Side-chain changes in a minibinder against TsaE

The binder covered a surface of TsaE where exposed hydrophobic side chains lay between an arginine on one side and a run of acidic residues on the other. The target was the Bacillota version of this tRNA threonylcarbamoyladenosine biosynthesis protein. All structures here were computer models, and all effects on binding were predicted from them rather than measured.

Target sequence: MAAMKFTTKSLEETKSLGRRLGSILNPGQVIALEGDLGAGKTTFTKSIALGLGVDDVVTSPTFNLINEYMGRLPVYHFDVYRLDGIDADYMGFDEYLFSDGVCIIEWADKIKELLPEDTLYIYIKKISETGREFDFKPNGKKSNEVMEVLMSC

Starting binder, 87 residues: LRAISPDISDEEYRRRVEEVAQFARRLAEASGNENLAILLNFGVKNLGVAGRLNRSYTPEERRERRAEMFNRFLEYLQRLEAEQAAQ

Structure prediction before any mutation:
């Protein structure tokens, strides 16, 4: 499956894209979010979680590394920014990454070696105050199936 | 602190995780490193869910997985302790 790009012109379009994605995710999907500070990773995570039916307030897991939520599937929101210079192999991330839940990982490059082969990578680029470019790169069967559905909406 | 086997009971596992948690807290406090404290607390939390987030595991596979995770984390803590003593 080829990489796919989406451009949004407003916060509402960005939220709509996230909700659409969240509504179609399958058990065990891992999503890796990349982008500079201020690109909108946390905003997009909130929108995906809303599409998964999460009713709780979704916040960055600054001090927990992972926050856990329940929608129609378990949702594990990672923020691994703090892992610079620390060997993540010993911390047990694979319990989440290979679970039946959905993992949404901010700063995923920090644990790239731990990610499943079948990870959906989403690169977020700020193009204006409210505009974003999303570059979706599915890397396996589950991620490709999700992208096929997303593209057909 | 010593490695565990997969054969220990759930009650013994919980007790051993608490021992490891206290060890991790002591190491984090001695370091004065807030990010290390956060990461070690995360590692301890993951021992509580070890082998339980993947529903395809048999009970035996869960016990093997939790022992593996426990022993790897303990090895890491022992390495940190040795590094602090060498400072």
């Amino acid at each position: 499956m080829a990489a796919m790009k989406f451009t949004t012109k407003s916060l509402e379009e960005t939220k709509s894209l996230g909700r659409r994605l969240g509504s179609i995710l399958n058990p065990g999907q891992v999503i890796a979010l990349e982008g500079d500070l201020g690109a909108g990773k946390t905003t997009f995570t909130k929108s995906i979680a809303l599409g998964l039916g999460v009713d709780d307030v979704v916040t960055s897991p600054t001090f927990n590394l992972i926050n856990e939520y329940m929608g129609r599937l378990p949702v594990y929101h990672f923020d691994v920014y703090r892992l610079d210079g620390i060997d993540a192999d010993y911390m047990g991330f694979d319990e989440y990454l290979f679970s039946d839940g959905v993992c949404i990982i901010e700063w995923a490059d920090k644990i790239k070696e731990l990610l499943p082969e079948d990870t959906l990578y989403i690169y977020i680029k700020k193009i204006s105050e409210t505009g974003r470019e999303f570059d979706f790169k599915p890397n396996g069967k589950k991620s490709n199936e999700v992208m096929e559905v997303l593209m057909s909406c | 602190l010593r490695a565990i086997s997969p054969d220990i009971s759930d009650e013994e596992y919980r007790r051993r995780v608490e021992e490891v948690a206290q060890f991790a807290r002591r190491l984090a406090e001695a370091s004065g490193n807030e990010n290390l404290a956060i990461l070690l607390n995360f590692g301890v939390k993951n021992l509580g869910v070890a082998g339980r987030l993947n529903r395809s595991y048999t009970p035996e596979e869960r016990r093997e997985r939790r022992a593996e995770m426990f022993n790897r984390f303990l090895e890491y803590l022992q390495r940190l302790e040795a590094e602090q003593a060498a400072q």

The binder made contact through its second and third helices and the loop between them. Each candidate changed the best binder so far, which I call the baseline.

1. The first candidate changed L to Y at position 53, in the loop, where leucine rested against target E95 and Y96. Its predicted binding was judged equivalent to the baseline's. Tyrosine kept those contacts, reached target Y76 and hydrogen-bonded to target E68. The added contacts brought no evident benefit, so leucine stayed.

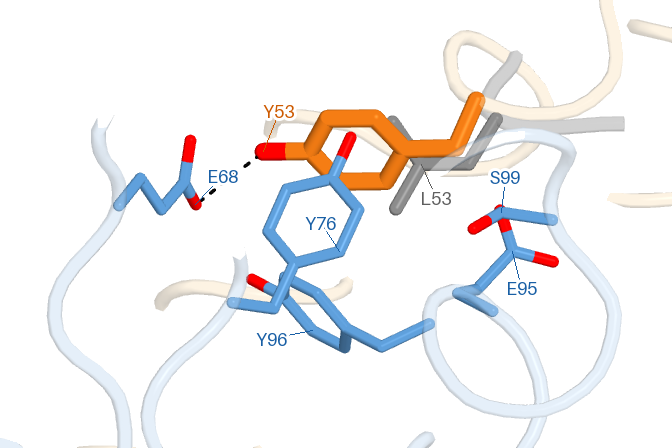
L to Y at position 53, with the old side chain in gray, the new one in orange and target E68, Y76, E95, Y96 and S99 in blue. These views use one predicted model apiece and draw its polar contacts as dashes; the text follows the consensus of the predictions, so the two can differ.

2. R to Q at position 79 replaced a third-helix arginine that only grazed target D87 and Y90. Predicted affinity probably stayed level with the baseline. Glutamine just brushed target Y90, suggesting that this peripheral position contributed little either way. The change was not kept.

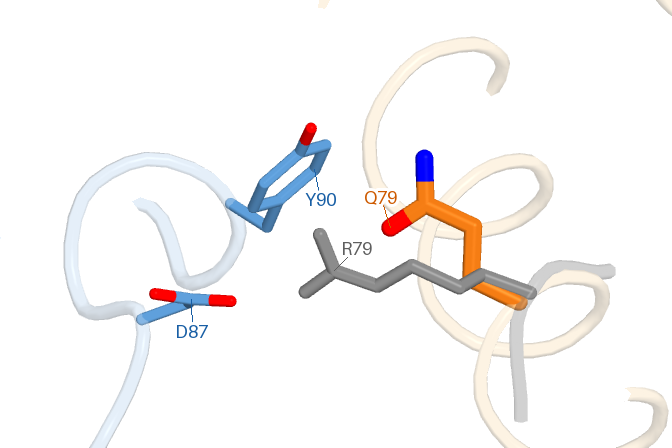
R to Q at position 79, beside target D87 and Y90.

3. N to Y at position 35 replaced a second-helix asparagine that hydrogen-bonded to target R82. Modelled binding resembled that of the baseline. Tyrosine lay against R82 and bonded to its backbone, while binder I38 lost contact with that arginine. Gains and losses may have cancelled, and asparagine stayed.

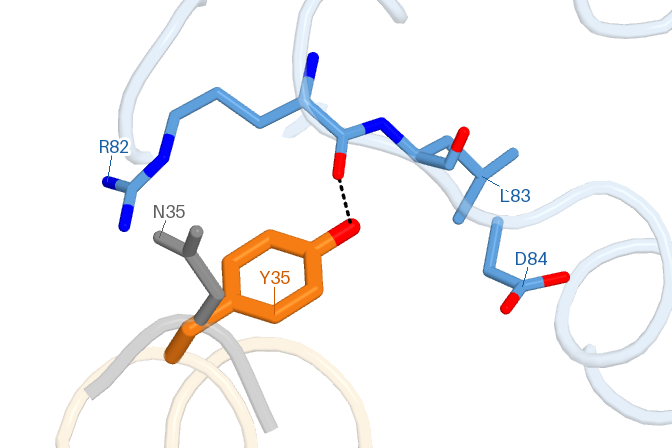
N to Y at position 35, with target R82, L83 and D84.

4. L to S at position 53 put a small polar residue where leucine met target E95 and Y96. Predicted engagement of the target was unchanged. Serine traded that packing for a hydrogen bond to the E95 backbone. With both serine and tyrosine tolerated, the position seemed undemanding about size. Leucine remained.

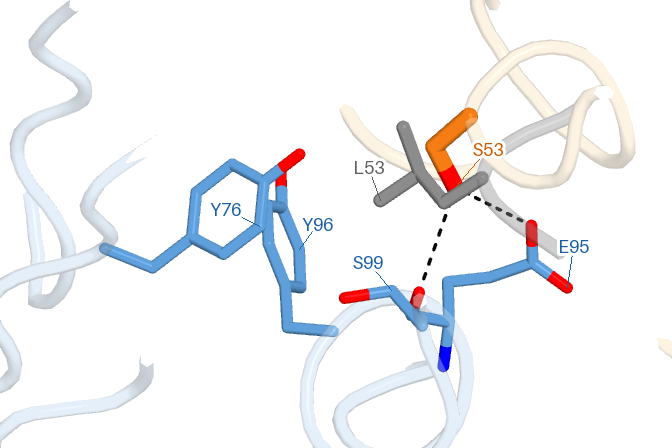
L to S at position 53, near target Y76, E95, Y96 and S99.

5. Q to R at position 78 altered a third-helix residue with no lasting target contact. Computed binding came out equivalent to the baseline's. Arginine found no partner either, which probably explained why the extra charge made no difference. It was not carried forward.

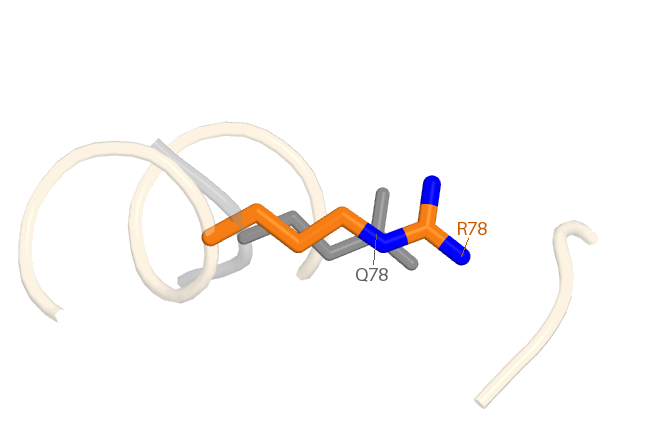
Q to R at position 78, with no target residue near enough to show.

6. F to Y at position 73 added a hydroxyl to a third-helix ring that sat against target M91. Affinity was predicted to be about level with the baseline. Tyrosine still touched M91, and its hydroxyl apparently added nothing useful, so phenylalanine stayed.

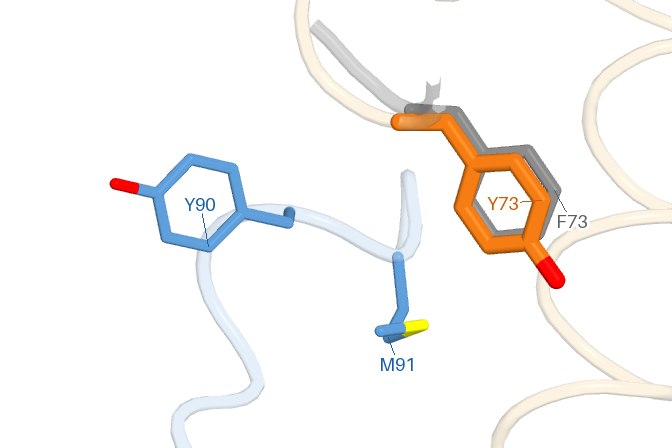
F to Y at position 73, beside target Y90 and M91.

7. R to Y at position 55 replaced a loop arginine that formed a salt bridge with target D100. Predicted binding was much like the baseline's. Tyrosine leaned on D100 and hydrogen-bonded to it through the binder backbone, perhaps offsetting the lost charge pair. The baseline stood.

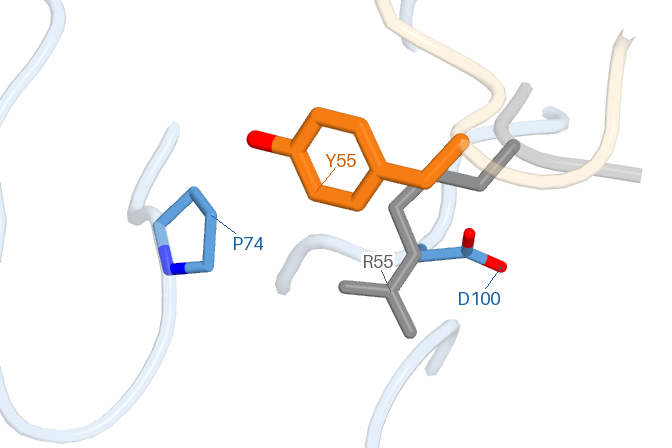
R to Y at position 55, with target P74 and D100.

8. This candidate combined N to D at position 35 with M to R at position 69, in the third helix. The asparagine had hydrogen-bonded to target R82, and the methionine had touched target E95. Predicted engagement intensified, and both changes entered the baseline. Binder D35 formed a salt bridge with R82. Binder R69 paired with target D94 and E95, lay over target G92 and bonded to the backbone of target Y90. Each new charge faced an opposite one, a plausible source of the gain, although this candidate could not separate their contributions.

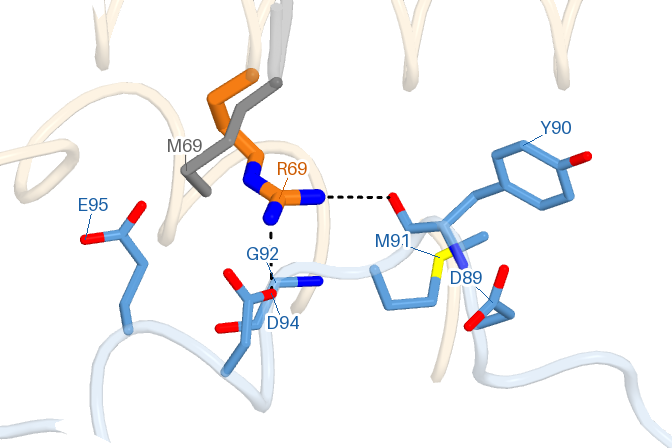
M to R at position 69, with target D89, Y90, M91, G92, D94 and E95.

9. I to V at position 38 came with R to L at position 69. The second-helix isoleucine had contacted target F63, L65 and R82, while the arginine had paired with target D94 and E95. Predicted binding was judged worse than the baseline's, and both changes were dropped. Valine no longer reached R82, and leucine merely touched E95. Lost salt bridges, reduced packing or both could have been responsible.

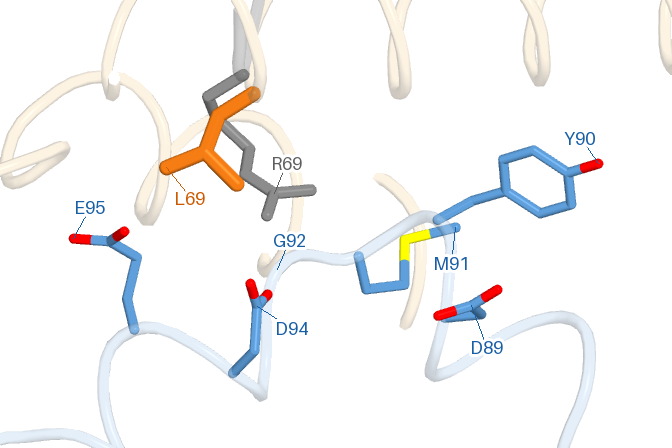
R to L at position 69, near target Y90, G92, D94 and E95.

10. K to E at position 45 reversed the charge of a second-helix lysine paired with target E68. Predicted affinity probably sank below the baseline. Glutamate made no stable target contact, and it likely replaced attraction to E68 with repulsion. Lysine was retained.

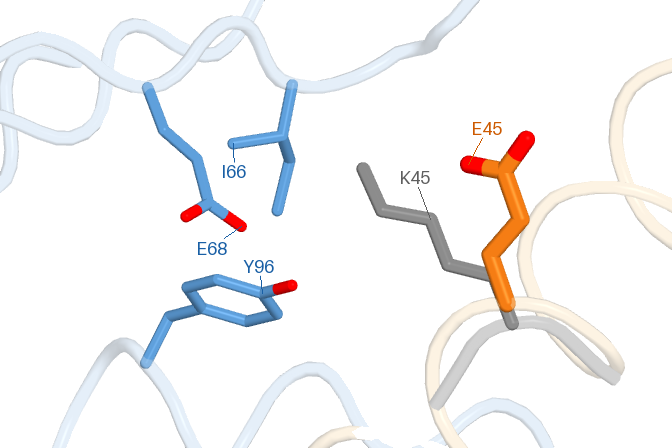
K to E at position 45, with target I66, E68 and Y96.

11. I to Y at position 38 put an aromatic ring where isoleucine met target F63, L65 and R82. Modelled binding trailed the baseline's. Despite its size, tyrosine contacted only F63, suggesting that the branched isoleucine fitted this patch better than a long, flat side chain. Isoleucine stayed.

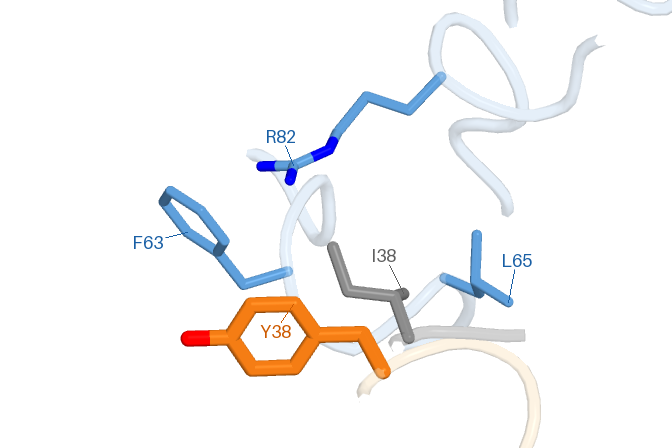
I to Y at position 38, beside target F63, L65 and R82.

12. R to S at position 55 shortened a residue that, in this baseline, held target D100 through a backbone hydrogen bond. Predicted engagement strengthened, and serine joined the baseline. It preserved that bond and added another from its side chain. A hydroxyl close to the backbone seemed well placed for D100, whereas tyrosine's more distant hydroxyl had made no such bond.

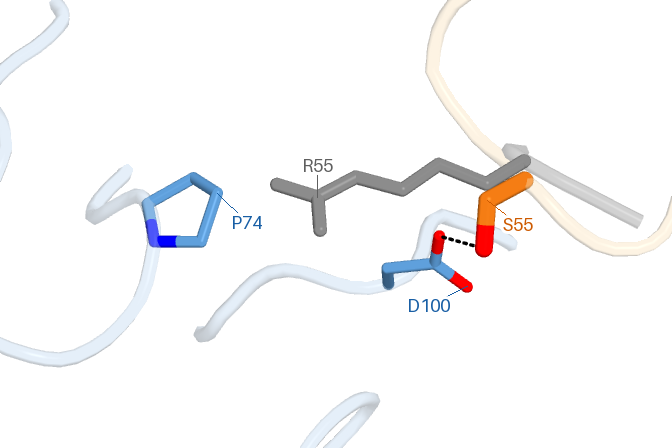
R to S at position 55, with target P74 and D100.

13. A to H at position 50 enlarged a loop residue that scarcely reached target E95. Computed binding was judged worse than the baseline's. Histidine hydrogen-bonded to E95, and binder R52 took over from binder K45 in pairing with target E68. Hydrogen bonds from binder N46 to target Y96 and from binder L53 to target D100 disappeared. The extra bulk may have displaced the loop, and alanine stayed.

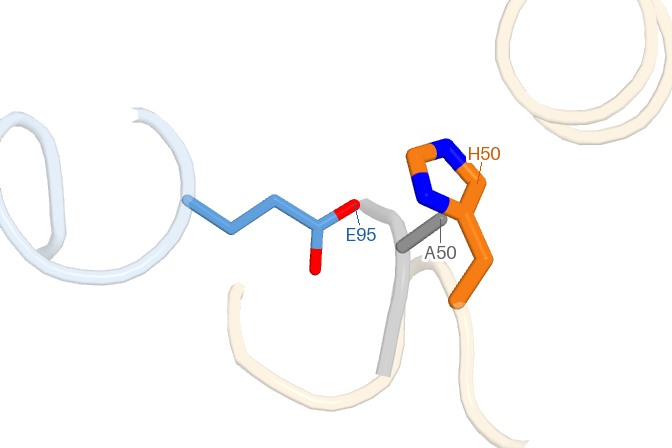
A to H at position 50, beside target E95.

14. A to V at position 50 gave the same alanine, at the fringe of target E95, a branched replacement. Expected affinity probably fell below the baseline. Valine pressed against E95, but binder N46 exchanged its bond to target Y96 for one to the backbone of target G92. Both larger residues had disturbed N46, suggesting that a small side chain suited this spot. Alanine was kept.

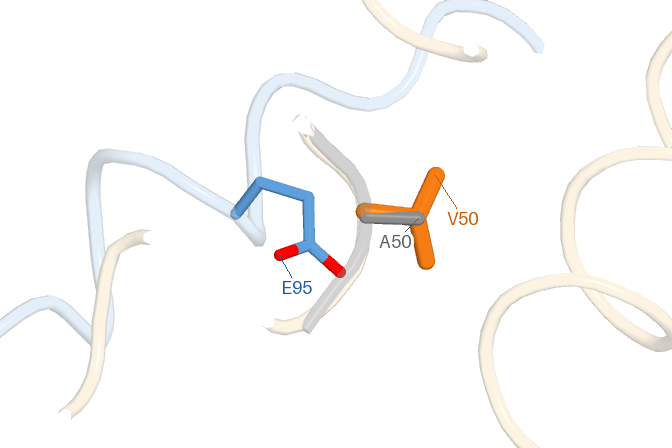
A to V at position 50, beside target E95.

15. F to L at position 73 swapped the ring against target M91 for a smaller aliphatic group. Predicted binding surpassed the baseline's, and leucine was carried forward. It touched the same methionine, so the contacts did not explain the gain. A more comfortable fit than either aromatic ring allowed was one possibility.

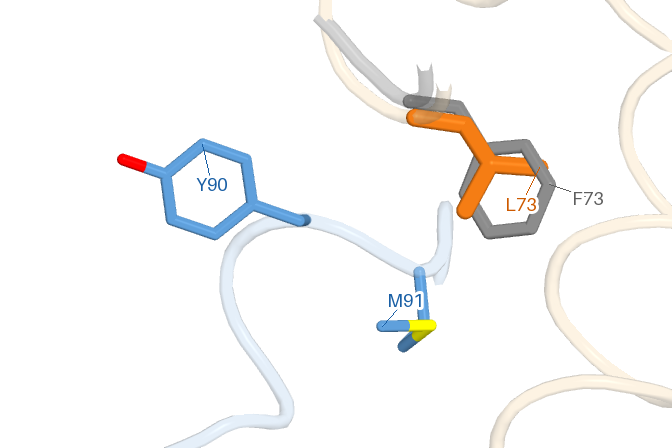
F to L at position 73, with target Y90 and M91.

16. L to R at position 53 was paired with Y to D at position 76. The leucine had rested on target E95 and Y96, and the third-helix tyrosine on target Y90 and M91. Predicted engagement waned sharply, and neither change was kept. Arginine retained leucine's contacts and paired with target E68, while binder K45 lost that partner. Aspartate touched Y90 but not M91. Replacing an aromatic ring with a negative charge near an acidic surface was plausibly costly, though competition for E68 could also have mattered.

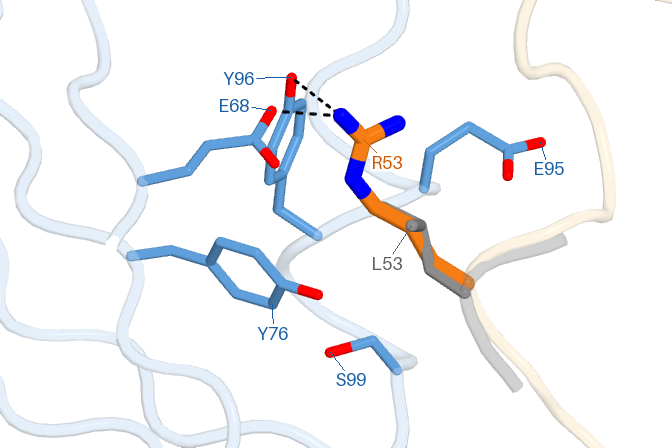
L to R at position 53, with target E68, Y76, E95, Y96 and S99.

17. N to L at position 46 replaced a second-helix asparagine that touched target G92 and hydrogen-bonded to target Y96 and the backbone of target M91. Modelled binding came out worse than the baseline's. Leucine contacted target G92, E95 and Y96 but could not supply those bonds, and binder R69 lost its salt bridge to E95. The site apparently favored a polar amide, so asparagine remained.

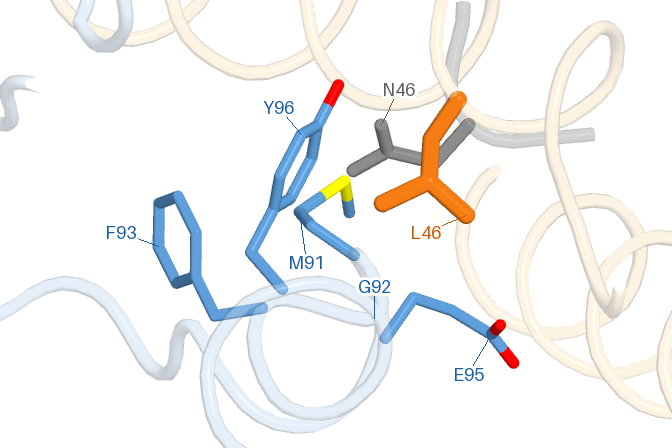
N to L at position 46, among target M91, G92, F93, E95 and Y96.

18. R to M at position 69 restored the starting residue where arginine covered target G92 and paired with target D94 and E95. Predicted affinity probably dropped below the baseline. Methionine only touched E95, and binder K45 lost its salt bridge too. Because binder D35 was still present, this isolated a benefit of arginine, most likely its match to the acidic pair. Arginine stayed.

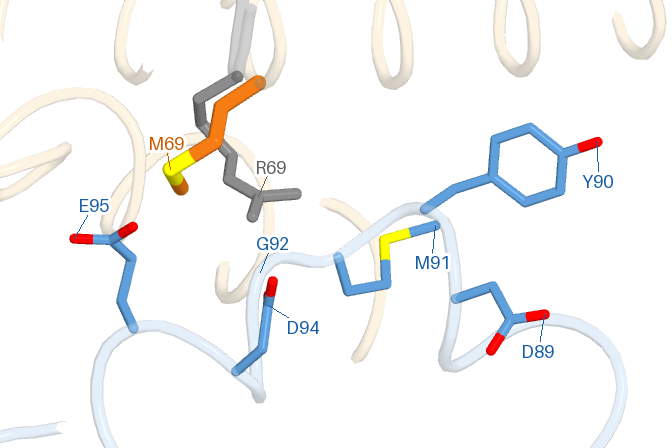
R to M at position 69, near target M91, G92, D94 and E95.

19. D to Q at position 35 accompanied Y to E at position 76. The aspartate had paired with target R82, and the tyrosine had covered target Y90 and M91. Computed binding trailed the baseline's by a wide margin, and both changes were discarded. Glutamine bonded to the R82 backbone and touched target I86 but lacked the salt bridge, while glutamate hardly reached Y90 or M91. Both of the steep declines involved an acid at binder position 76, which made it a suspect, although it was never changed alone.

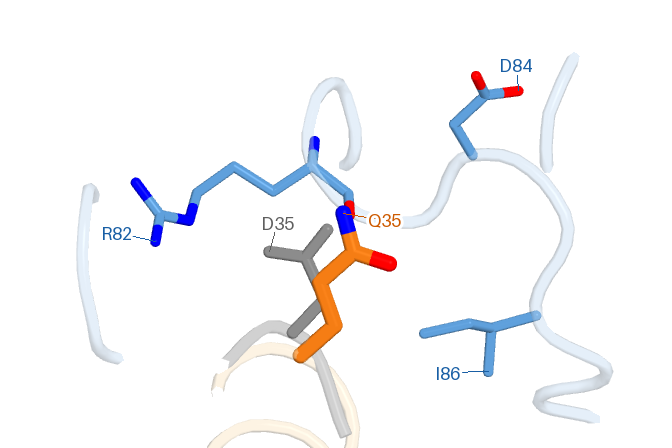
D to Q at position 35, with target R82, D84 and I86.

The best design was candidate 15, which was predicted to bind far better than the start. It carried N to D at position 35, R to S at position 55, M to R at position 69 and F to L at position 73.

Final binder sequence: LRAISPDISDEEYRRRVEEVAQFARRLAEASGNEDLAILLNFGVKNLGVAGRLNSSYTPEERRERRAERFNRLLEYLQRLEAEQAAQ

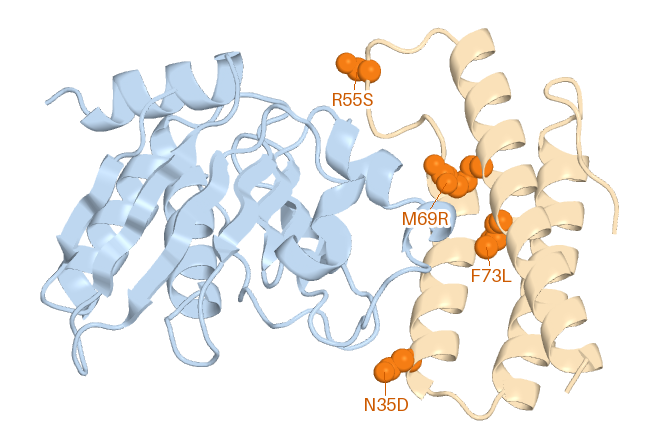
The final complex, with the target in pale blue, the binder in pale orange and the side chains that differ from the start as orange spheres.

For this target, the predictions favored a hydrophobic center bordered by matched charges. Binder I38 and F42 covered the patch around target L65, while binder L39, L40, F42, L73 and Y76 surrounded target M91. Positions 39, 40 and 42 were never varied, so their importance rested on modelled contacts alone. Branched aliphatic residues did better than the aromatics tried at positions 38 and 73.

Around that center, the favored binder had R69 facing target D94 and E95, and K45 facing target E68. It also had an aspartate at position 35 facing target R82, though its separate benefit was untested. Short polar side chains were preferred at specific hydrogen-bonding sites, namely asparagine at binder position 46 and serine at 55.

The predictions argued against enlarging binder A50, reversing the charge at position 45, or making positions 46 and 69 hydrophobic. Less directly, they also argued against replacing binder Y76 with an acid.